# Side-chain replacements in a minibinder for CheD

The binder covers a mixed surface on the probable chemoreceptor glutamine deamidase CheD, with strands at one end, glycine-rich loops beside a hydrophobic patch in the middle, and a charged, polar rim at the other end. It is a 63-residue minibinder whose first helix meets the hydrophobic patch and whose second runs the length of the site. Every structure and outcome here comes from computation rather than experiment.

Target sequence: MKVKKIGMADLGALKAPGILTTLGLGSCVGIALYDTVNQIAGLAHIMLPSSKEIRNNKNKAKFADTAIDILVDEMIKLGAKKNNIRAKIAGGSQMFSFNIKNDILKIGERNVEATKKKLRDLNIEIVAEDTGGNYGRTIELDAKDGSLCVKTIGHGSKVI

Starting binder: MSYREQIEVLTKMVRKLKRQLREMERSGKYSEEDLAIQRVQIDEFKGYRQEAREELAEEEANQ

Here is the predicted structure of the unmutated complex.
Amino acid sequence: MKVKKIGMADLGALKAPGILTTLGLGSCVGIALYDTVNQIAGLAHIMLPSSKEIRNNKNKAKFADTAIDILVDEMIKLGAKKNNIRAKIAGGSQMFSFNIKNDILKIGERNVEATKKKLRDLNIEIVAEDTGGNYGRTIELDAKDGSLCVKTIGHGSKVI
Amino acid sequence: MSYREQIEVLTKMVRKLKRQLREMERSGKYSEEDLAIQRVQIDEFKGYRQEAREELAEEEANQ
């Protein structure tokens, strides 16, 4: 079985069979896209909400507002149809947050909000979500059926 | 918050996550997969700090 590992500020897609995985979703958000008809999976690991707020924005996979466009395009190249694509998202934790005084300490919340906004703008339905909290996650997206396994430090795993 | 202040906060967060990793290792309660997730999270916050450093450098170059 092919396993494609997606690093921070990166993305990738594959057609079944195979698994896309990414580790270490704290404030970052994992964006899992799946074409249920053609069995094509895509995964992005974004770090920041907006490319428009950062001067060094050459890596478009880093940002919620640009990564999703690229990921959808990659899935279409493999044969996906946009109308079949559904989303699941995970991550966006507020690590160490009891003394938050400004927006930088809310990176996780801002990443989730930007991700949801971009998916809404693209008319891509979010069908499952495991966001927020104060702990790290790893996710695995199975291209066979679009199931998303979310593993959380100290709490085992669940499928959403 | 200035980029300089962001860097200071992120450095403190990186230190806290590293302390937590050492505590997790000593406790024996966490799988190797749990430890790996924590290590990547440390790298995540180092990444955010590097972004702030690059933005500060750009800001200072334009003064």
């Amino acid at each position: 079985m092919k396993v494609k590992k997606i690093g921070m500020a990166d993305l990738g897609a594959l057609k079944a069979p195979g698994i896309l995985t990414t580790l270490g979703l704290g404030s970052c958000v994992g964006i899992a896209l799946y074409d249920t008809v053609n069995q094509i999976a895509g995964l992005a690991h974004i770090m920041l909400p907006s490319s428009k707020e950062i001067r060094n924005n050459k890596n478009k996979a880093k940002f919620a507002d640009t990564a999703i466009d690229i990921l959808v395009d990659e899935m279409i190249k493999l044969g996906a149809k946009k109308n079949n694509i559904r989303a699941k998202i995970a991550g966006g934790s507020q690590m160490f947050s009891f003394n938050i005084k400004n927006d930088i300490l809310k990176i996780g919340e801002r990443n989730v909000e930007a991700t949801k906004k971009k998916l809404r703008d693209l008319n891509i339905e979010i069908v499952a979500e495991d966001t927020g909290g104060n702990y790290g996650r790893t996710i695995e997206l199975d291209a066979k059926d679009g199931s998303l396994c979310v593993k959380t430090i100290g709490h085992g795993s669940k499928v959403i | 918050m200035s980029y300089r202040e962001q860097i200071e906060v992120l450095t403190k967060m990186v230190r806290k996550l590293k302390r937590q990793l050492r505590e997790m290792e000593r406790s024996g309660k966490y799988s190797e997969e749990d430890l790996a997730i924590q290590r990547v999270q440390i790298d995540e916050f180092k990444g955010y700090r590097q972004e702030a450093r690059e933005e500060l450098a750009e800001e200072e170059a334009n003064q």

Each mutant carries one replacement in the running best, which is initially the starting binder.

## E51W

E51W, in helix 2, underperforms the starting binder in silico and is set aside. The binder's Glu51 lies against target Lys62 and forms a salt bridge with it. Tryptophan removes that charge and adds a bulky ring, but it cannot be placed reliably in the model, so the contacts leave the cause open.

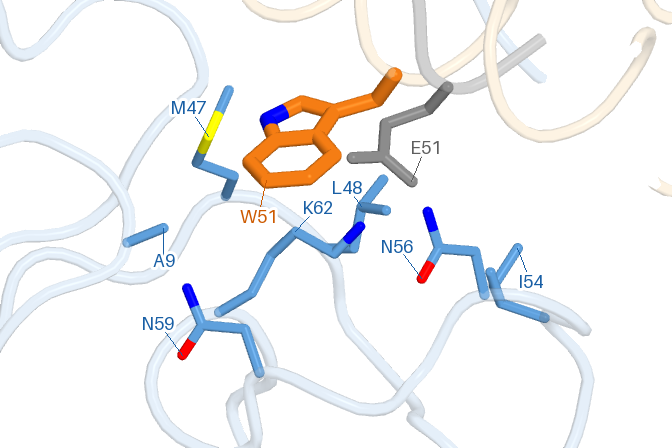
E51W near target Met47, Leu48 and Lys62, with the old side chain in gray, the new one in orange and target residues in blue. Throughout, dashed lines are the polar contacts of just the one model drawn; the text follows the consensus of the predictions, so the two can differ.

## E44R

With E44R in helix 2, the mutant underperforms by a wide margin in silico, and glutamate stays. The binder's Glu44 nestles against target Met8, Gly26, Ser27 and Cys28, hydrogen bonding to the backbone of the last two. Backbone amides in a loop are good partners for a carboxylate. Arginine is longer and positively charged, so it probably cannot use this site, though its modelled position is uncertain.

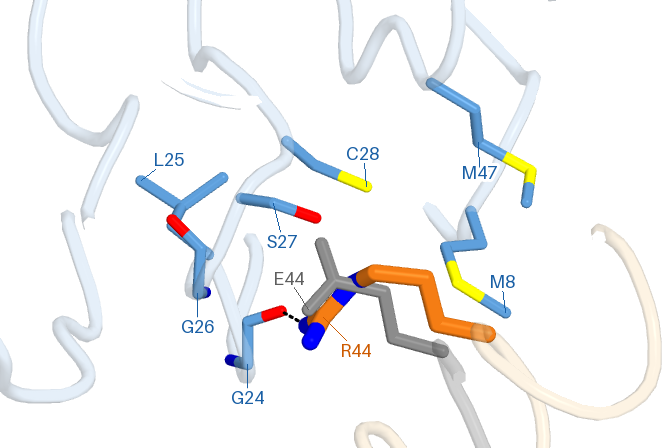
E44R beside target Met8 and the stretch from Gly24 to Cys28.

## L10F

The helix 1 replacement L10F far outperforms the starting binder in silico and gives a new running best. The binder's Leu10 has no consistent contact with the target, whereas Phe10 reaches target Leu105 and Ile107. The larger ring plausibly fills hydrophobic space that leucine leaves empty. Elsewhere, binder Met1 gains target Leu105 as binder Met13 loses it, and binder Phe45 meets target Phe96.

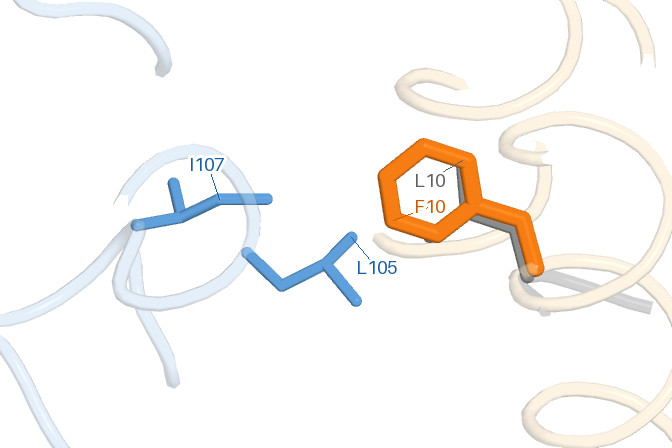
L10F with target Leu105 and Ile107.

## E51I

E51I outperforms the running best in silico and is carried forward with L10F. In this background, binder Glu51 touches target Leu48 and pairs with Lys62. Isoleucine gives up the salt bridge but stays against both residues and adds target Met47. Target Phe96 also trades binder Lys16 and Leu17 for Val9 and Phe10. Compact nonpolar packing seems worth more here than the charge pair, while the tryptophan result suggests a limit on size or shape.

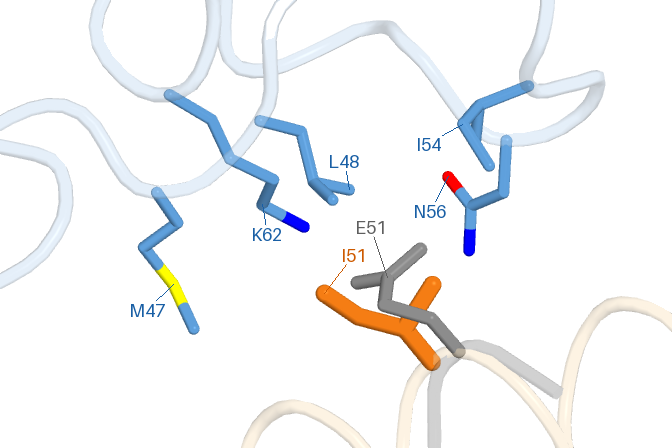
E51I among target Met47, Leu48 and Lys62.

## M1Q

At the binder's N-terminus, M1Q underperforms in silico and is dropped. Binder Met1 rests on target Asn102, Ile104 and Leu105, while Gln1 only grazes target Lys101 and Asn102. Glutamine is similar in length, but its polar amide is probably a poor substitute for a thioether next to aliphatic side chains.

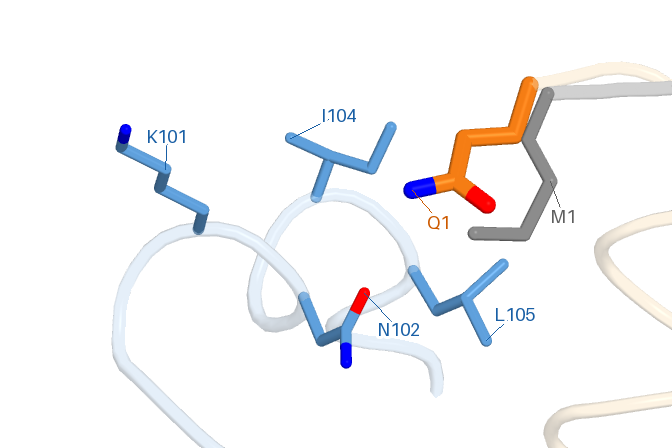
M1Q near target Lys101, Asn102, Ile104 and Leu105.

## M13Q

M13Q, in helix 1, performs about like the running best in silico, so methionine remains. The binder's Met13 lies against target Met95 and Phe96. Glutamine keeps the Phe96 contact and hydrogen bonds to the Met95 backbone, which may offset the nonpolar packing it gives up.

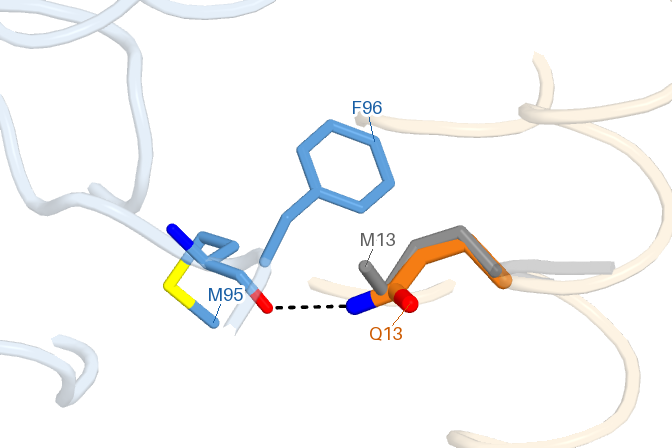
M13Q with target Met95 and Phe96.

## M13F

An aromatic replacement at the same position, M13F, comes out level in silico and is not kept. Binder Phe13 holds target Phe96 but loses Met95. Around it, binder Lys16 and Leu17 take over from Val9 and Phe10 on target Phe96, and binder Gln41 replaces Phe45 on target Met95. The packing appears to be redistributed without net benefit.

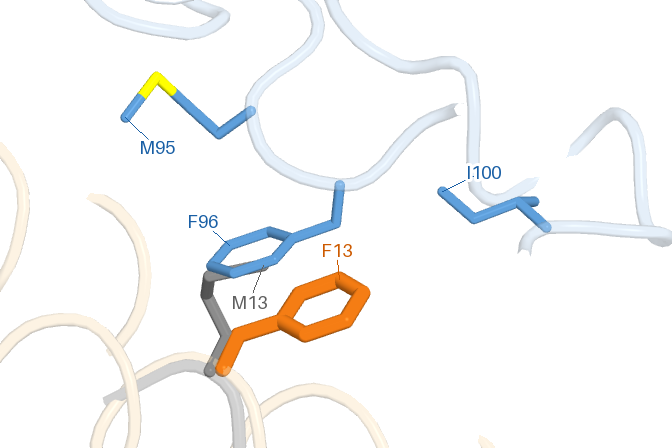
M13F beside target Met95, Phe96 and Ile100.

## Y48H

The Y48H mutant, altered in helix 2, underperforms in silico, and tyrosine is retained. Binder Tyr48 contacts target Ser27, Met47, Leu48 and Ile107 and hydrogen bonds to the Met47 backbone. Histidine still touches Met47 and Ile107, but it bonds to Ser27 instead and loses Leu48. The shorter side chain may simply lack the reach this position needs.

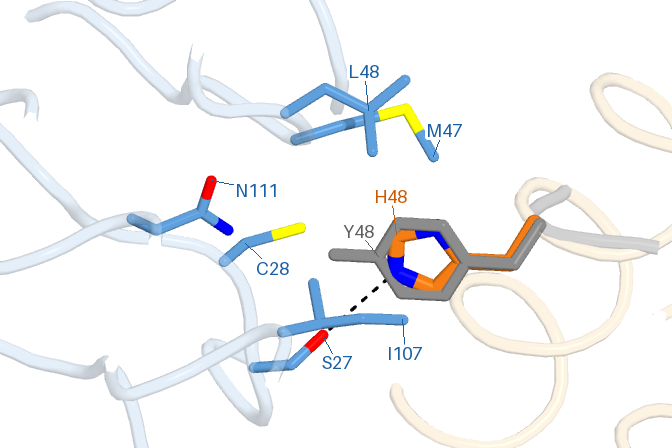
Y48H among target Ser27, Met47, Leu48 and Ile107.

## F45N

In silico, the helix 2 replacement F45N is on a par with the running best, which stays as it is. The binder's Phe45 leans on target Met95 and Phe96, while asparagine makes no lasting contact. Binder Met13 also loses target Met95. The contacts do not explain why shedding this hydrophobic packing is tolerated.

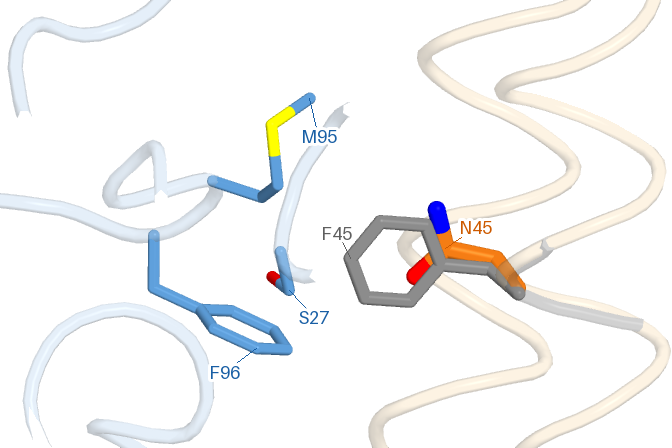
F45N near target Ser27, Met95 and Phe96.

## K16L

K16L, in helix 1, makes little difference in silico and is left behind. Binder Lys16 only brushes target Met95. Leucine settles on target Phe96, as does binder Leu17, but binder Val9 and Phe10 lose that ring and binder Met13 loses target Met95. As with M13F, one part of the helix seems to gain at the expense of another.

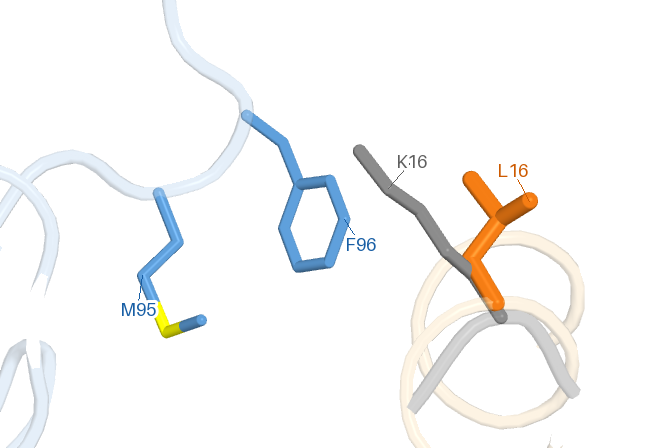
K16L with target Met95 and Phe96.

## V40G

V40G, in helix 2, outperforms the running best in silico and joins L10F and E51I. The binder's Val40 sits against target Leu23 and Gly24 on a strand. Glycine has only marginal contact with Gly24, and binder Ala36 now meets target Leu23. Removing the side chain may let the helix lie closer to the strand. The gain comes despite glycine's usual cost to a helix and a newly close approach of like charges, binder Glu33 and target Glu140.

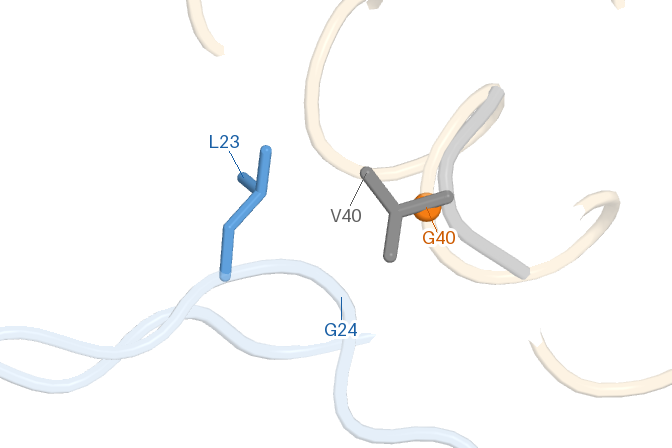
V40G opposite target Leu23 and Gly24.

## E58I

Near the end of helix 2, E58I roughly matches the new running best in silico and is not adopted. Both glutamate and isoleucine lie against target Arg55. Binder Glu58 has no salt bridge there to lose, which may be why its charge is dispensable.

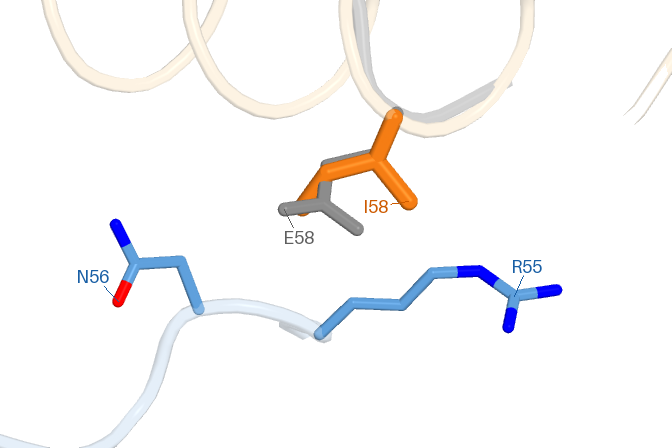
E58I beside target Arg55 and Asn56.

## K16R

The K16R mutant neither outperforms nor underperforms in silico, so lysine stays. Either side chain keeps a positive charge at the fringe of the interface and only skims target Met95 and Ser97. Binder Glu33 is no longer close to target Glu140, but this brings no evident benefit.

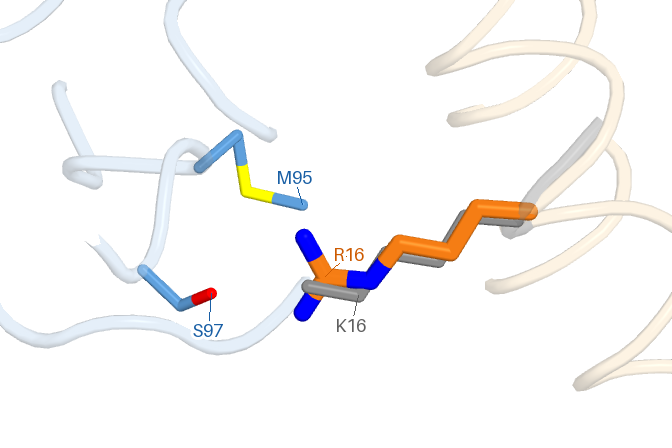
K16R near target Met95 and Ser97.

## V9I

V9I, in helix 1, leaves performance essentially unchanged in silico and is not carried forward. Isoleucine touches target Phe96 and Leu105 just as valine does, so the extra carbon finds no new partner. Far from the replacement, binder Glu55 and Glu59 form salt bridges with target Arg55 without lifting the result.

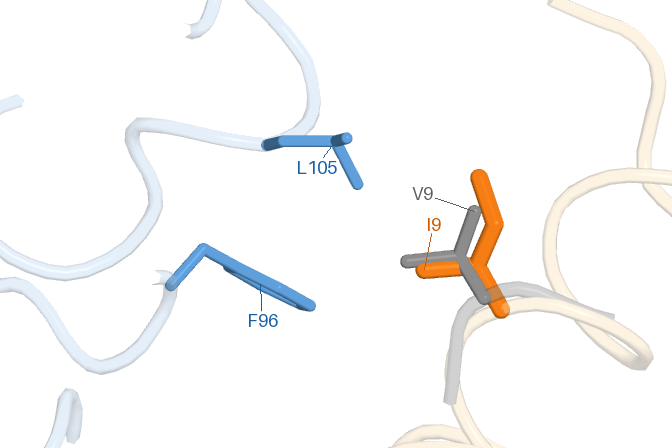
V9I with target Phe96 and Leu105.

## M13Q in the Gly40 background

Made with Gly40 in the binder, M13Q again ties with the running best in silico, and methionine is kept. Glutamine once more exchanges packing against target Met95 for a hydrogen bond to its backbone while staying on target Phe96. The trade looks even in both backgrounds.

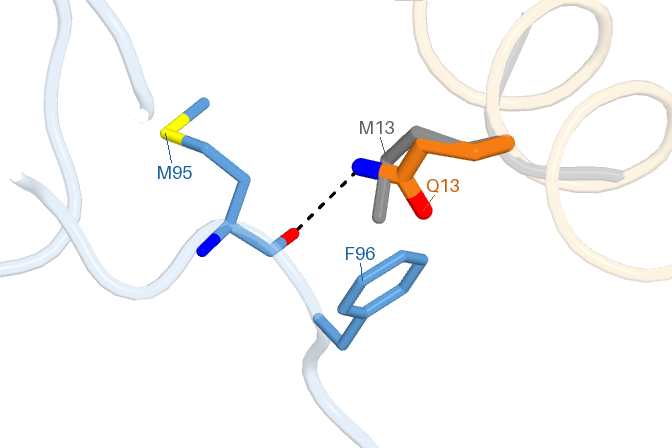
M13Q in the Gly40 binder, beside target Met95 and Phe96.

## E58S

E58S runs about even in silico, leaving the running best in place. Serine preserves the glutamate's contact with target Arg55 and adds a hydrogen bond to target Asn56. That asparagine also gains a bond from binder Glu55, while binder Glu54 switches to a backbone-mediated one. Such bonds at the rim compete with water, which may limit their value.

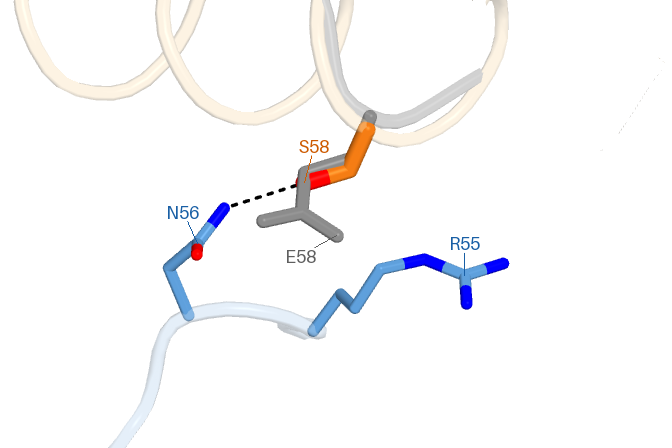
E58S with target Arg55 and Asn56.

## Y48R

The Y48R mutant is comparable to the running best in silico and does not displace it. Arginine loses the tyrosine's contact with target Leu48 but stays against Met47 and Ile107, and it hydrogen bonds to both Ser27 and the Met47 backbone. Binder Glu44 also adds a bond to target Ser27. Since histidine likewise loses Leu48 but fails to bond to the Met47 backbone, that bond may be what separates them, although their backgrounds differ.

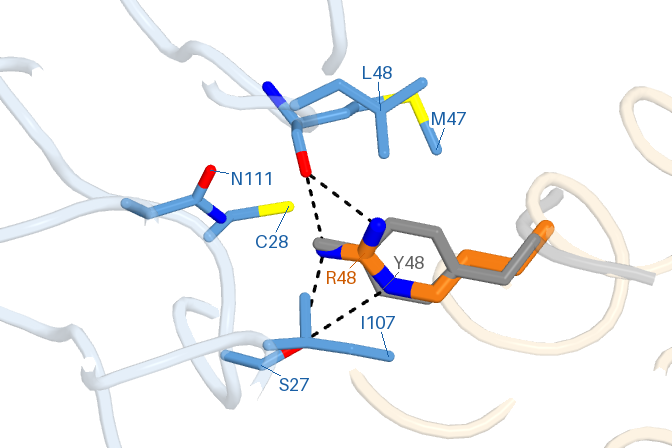
Y48R among target Ser27, Met47, Leu48 and Ile107.

## M1Y

M1Y underperforms the running best in silico and is discarded. Here binder Met1 lies on target Asn102 and Leu105, whereas tyrosine scarcely reaches Asn102. Binder Val9 loses target Phe96 and Leu105, and binder Phe10 exchanges target Phe96 for Ile104. Taken with M1Q, this suggests that a flexible nonpolar chain able to reach target Leu105 suits the terminus.

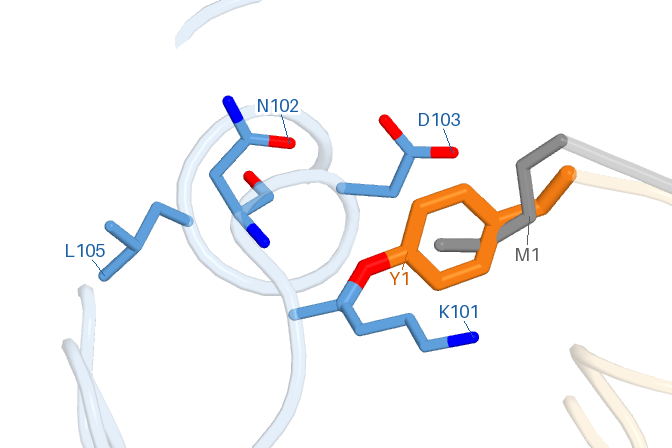
M1Y near target Lys101, Asn102 and Leu105.

## Q38V

Q38V, in helix 2, produces no clear change in silico, so glutamine remains. Both side chains make only glancing contact with target Ile153. Nearby, binder Met24 gains target Ile153 and binder Ile37 gains target Thr152, while binder Ala36 loses target Leu23. The position itself appears peripheral.

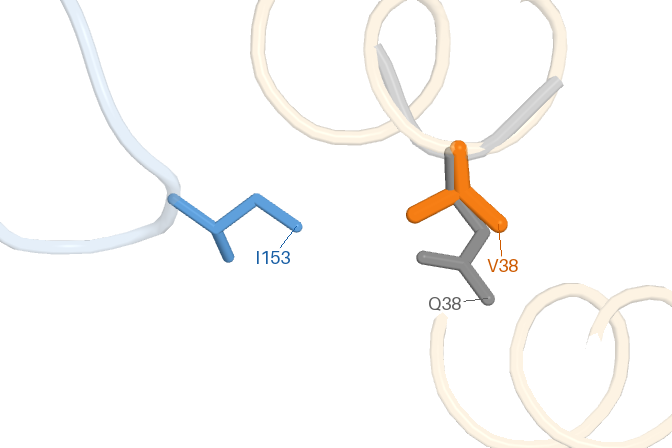
Q38V beside target Ile153.

## The design with L10F, V40G and E51I

The overall best carries L10F, V40G and E51I. It far outperforms the starting binder in silico, and its interface is predicted with confidence.

Final binder: MSYREQIEVFTKMVRKLKRQLREMERSGKYSEEDLAIQRGQIDEFKGYRQIAREELAEEEANQ

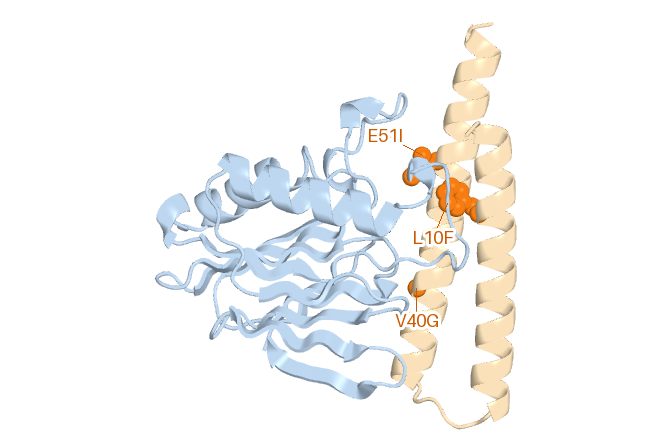
The whole complex, with CheD in pale blue, the binder in pale orange and the replacements L10F, V40G and E51I as orange spheres.

## What CheD wants from a binder

On helix 2, the predictions favor glutamate at position 44, facing the backbone of target Gly26 to Cys28. Position 48 does best with a long hydrogen-bond donor, tyrosine or arginine, that reaches the backbone of target Met47. Isoleucine is preferred at 51, against target Met47, Leu48 and Lys62, and glycine is preferred to valine at 40, opposite the target strand.

At the hydrophobic patch of target Phe96, Leu105 and Ile107, the predictions favor phenylalanine at binder position 10 and methionine at position 1. Binder positions 9, 13, 16, 38, 45 and 58 tolerate the replacements tried, and added contacts there bring no predicted gain in binding. Binder Tyr30, Glu33, Asp34 and Ile37 cover the region around target Lys151 and Ile153, but their preferences are untested.

The predictions argue most strongly against arginine at binder position 44, and also against tryptophan at 51, histidine at 48, and glutamine or tyrosine at 1.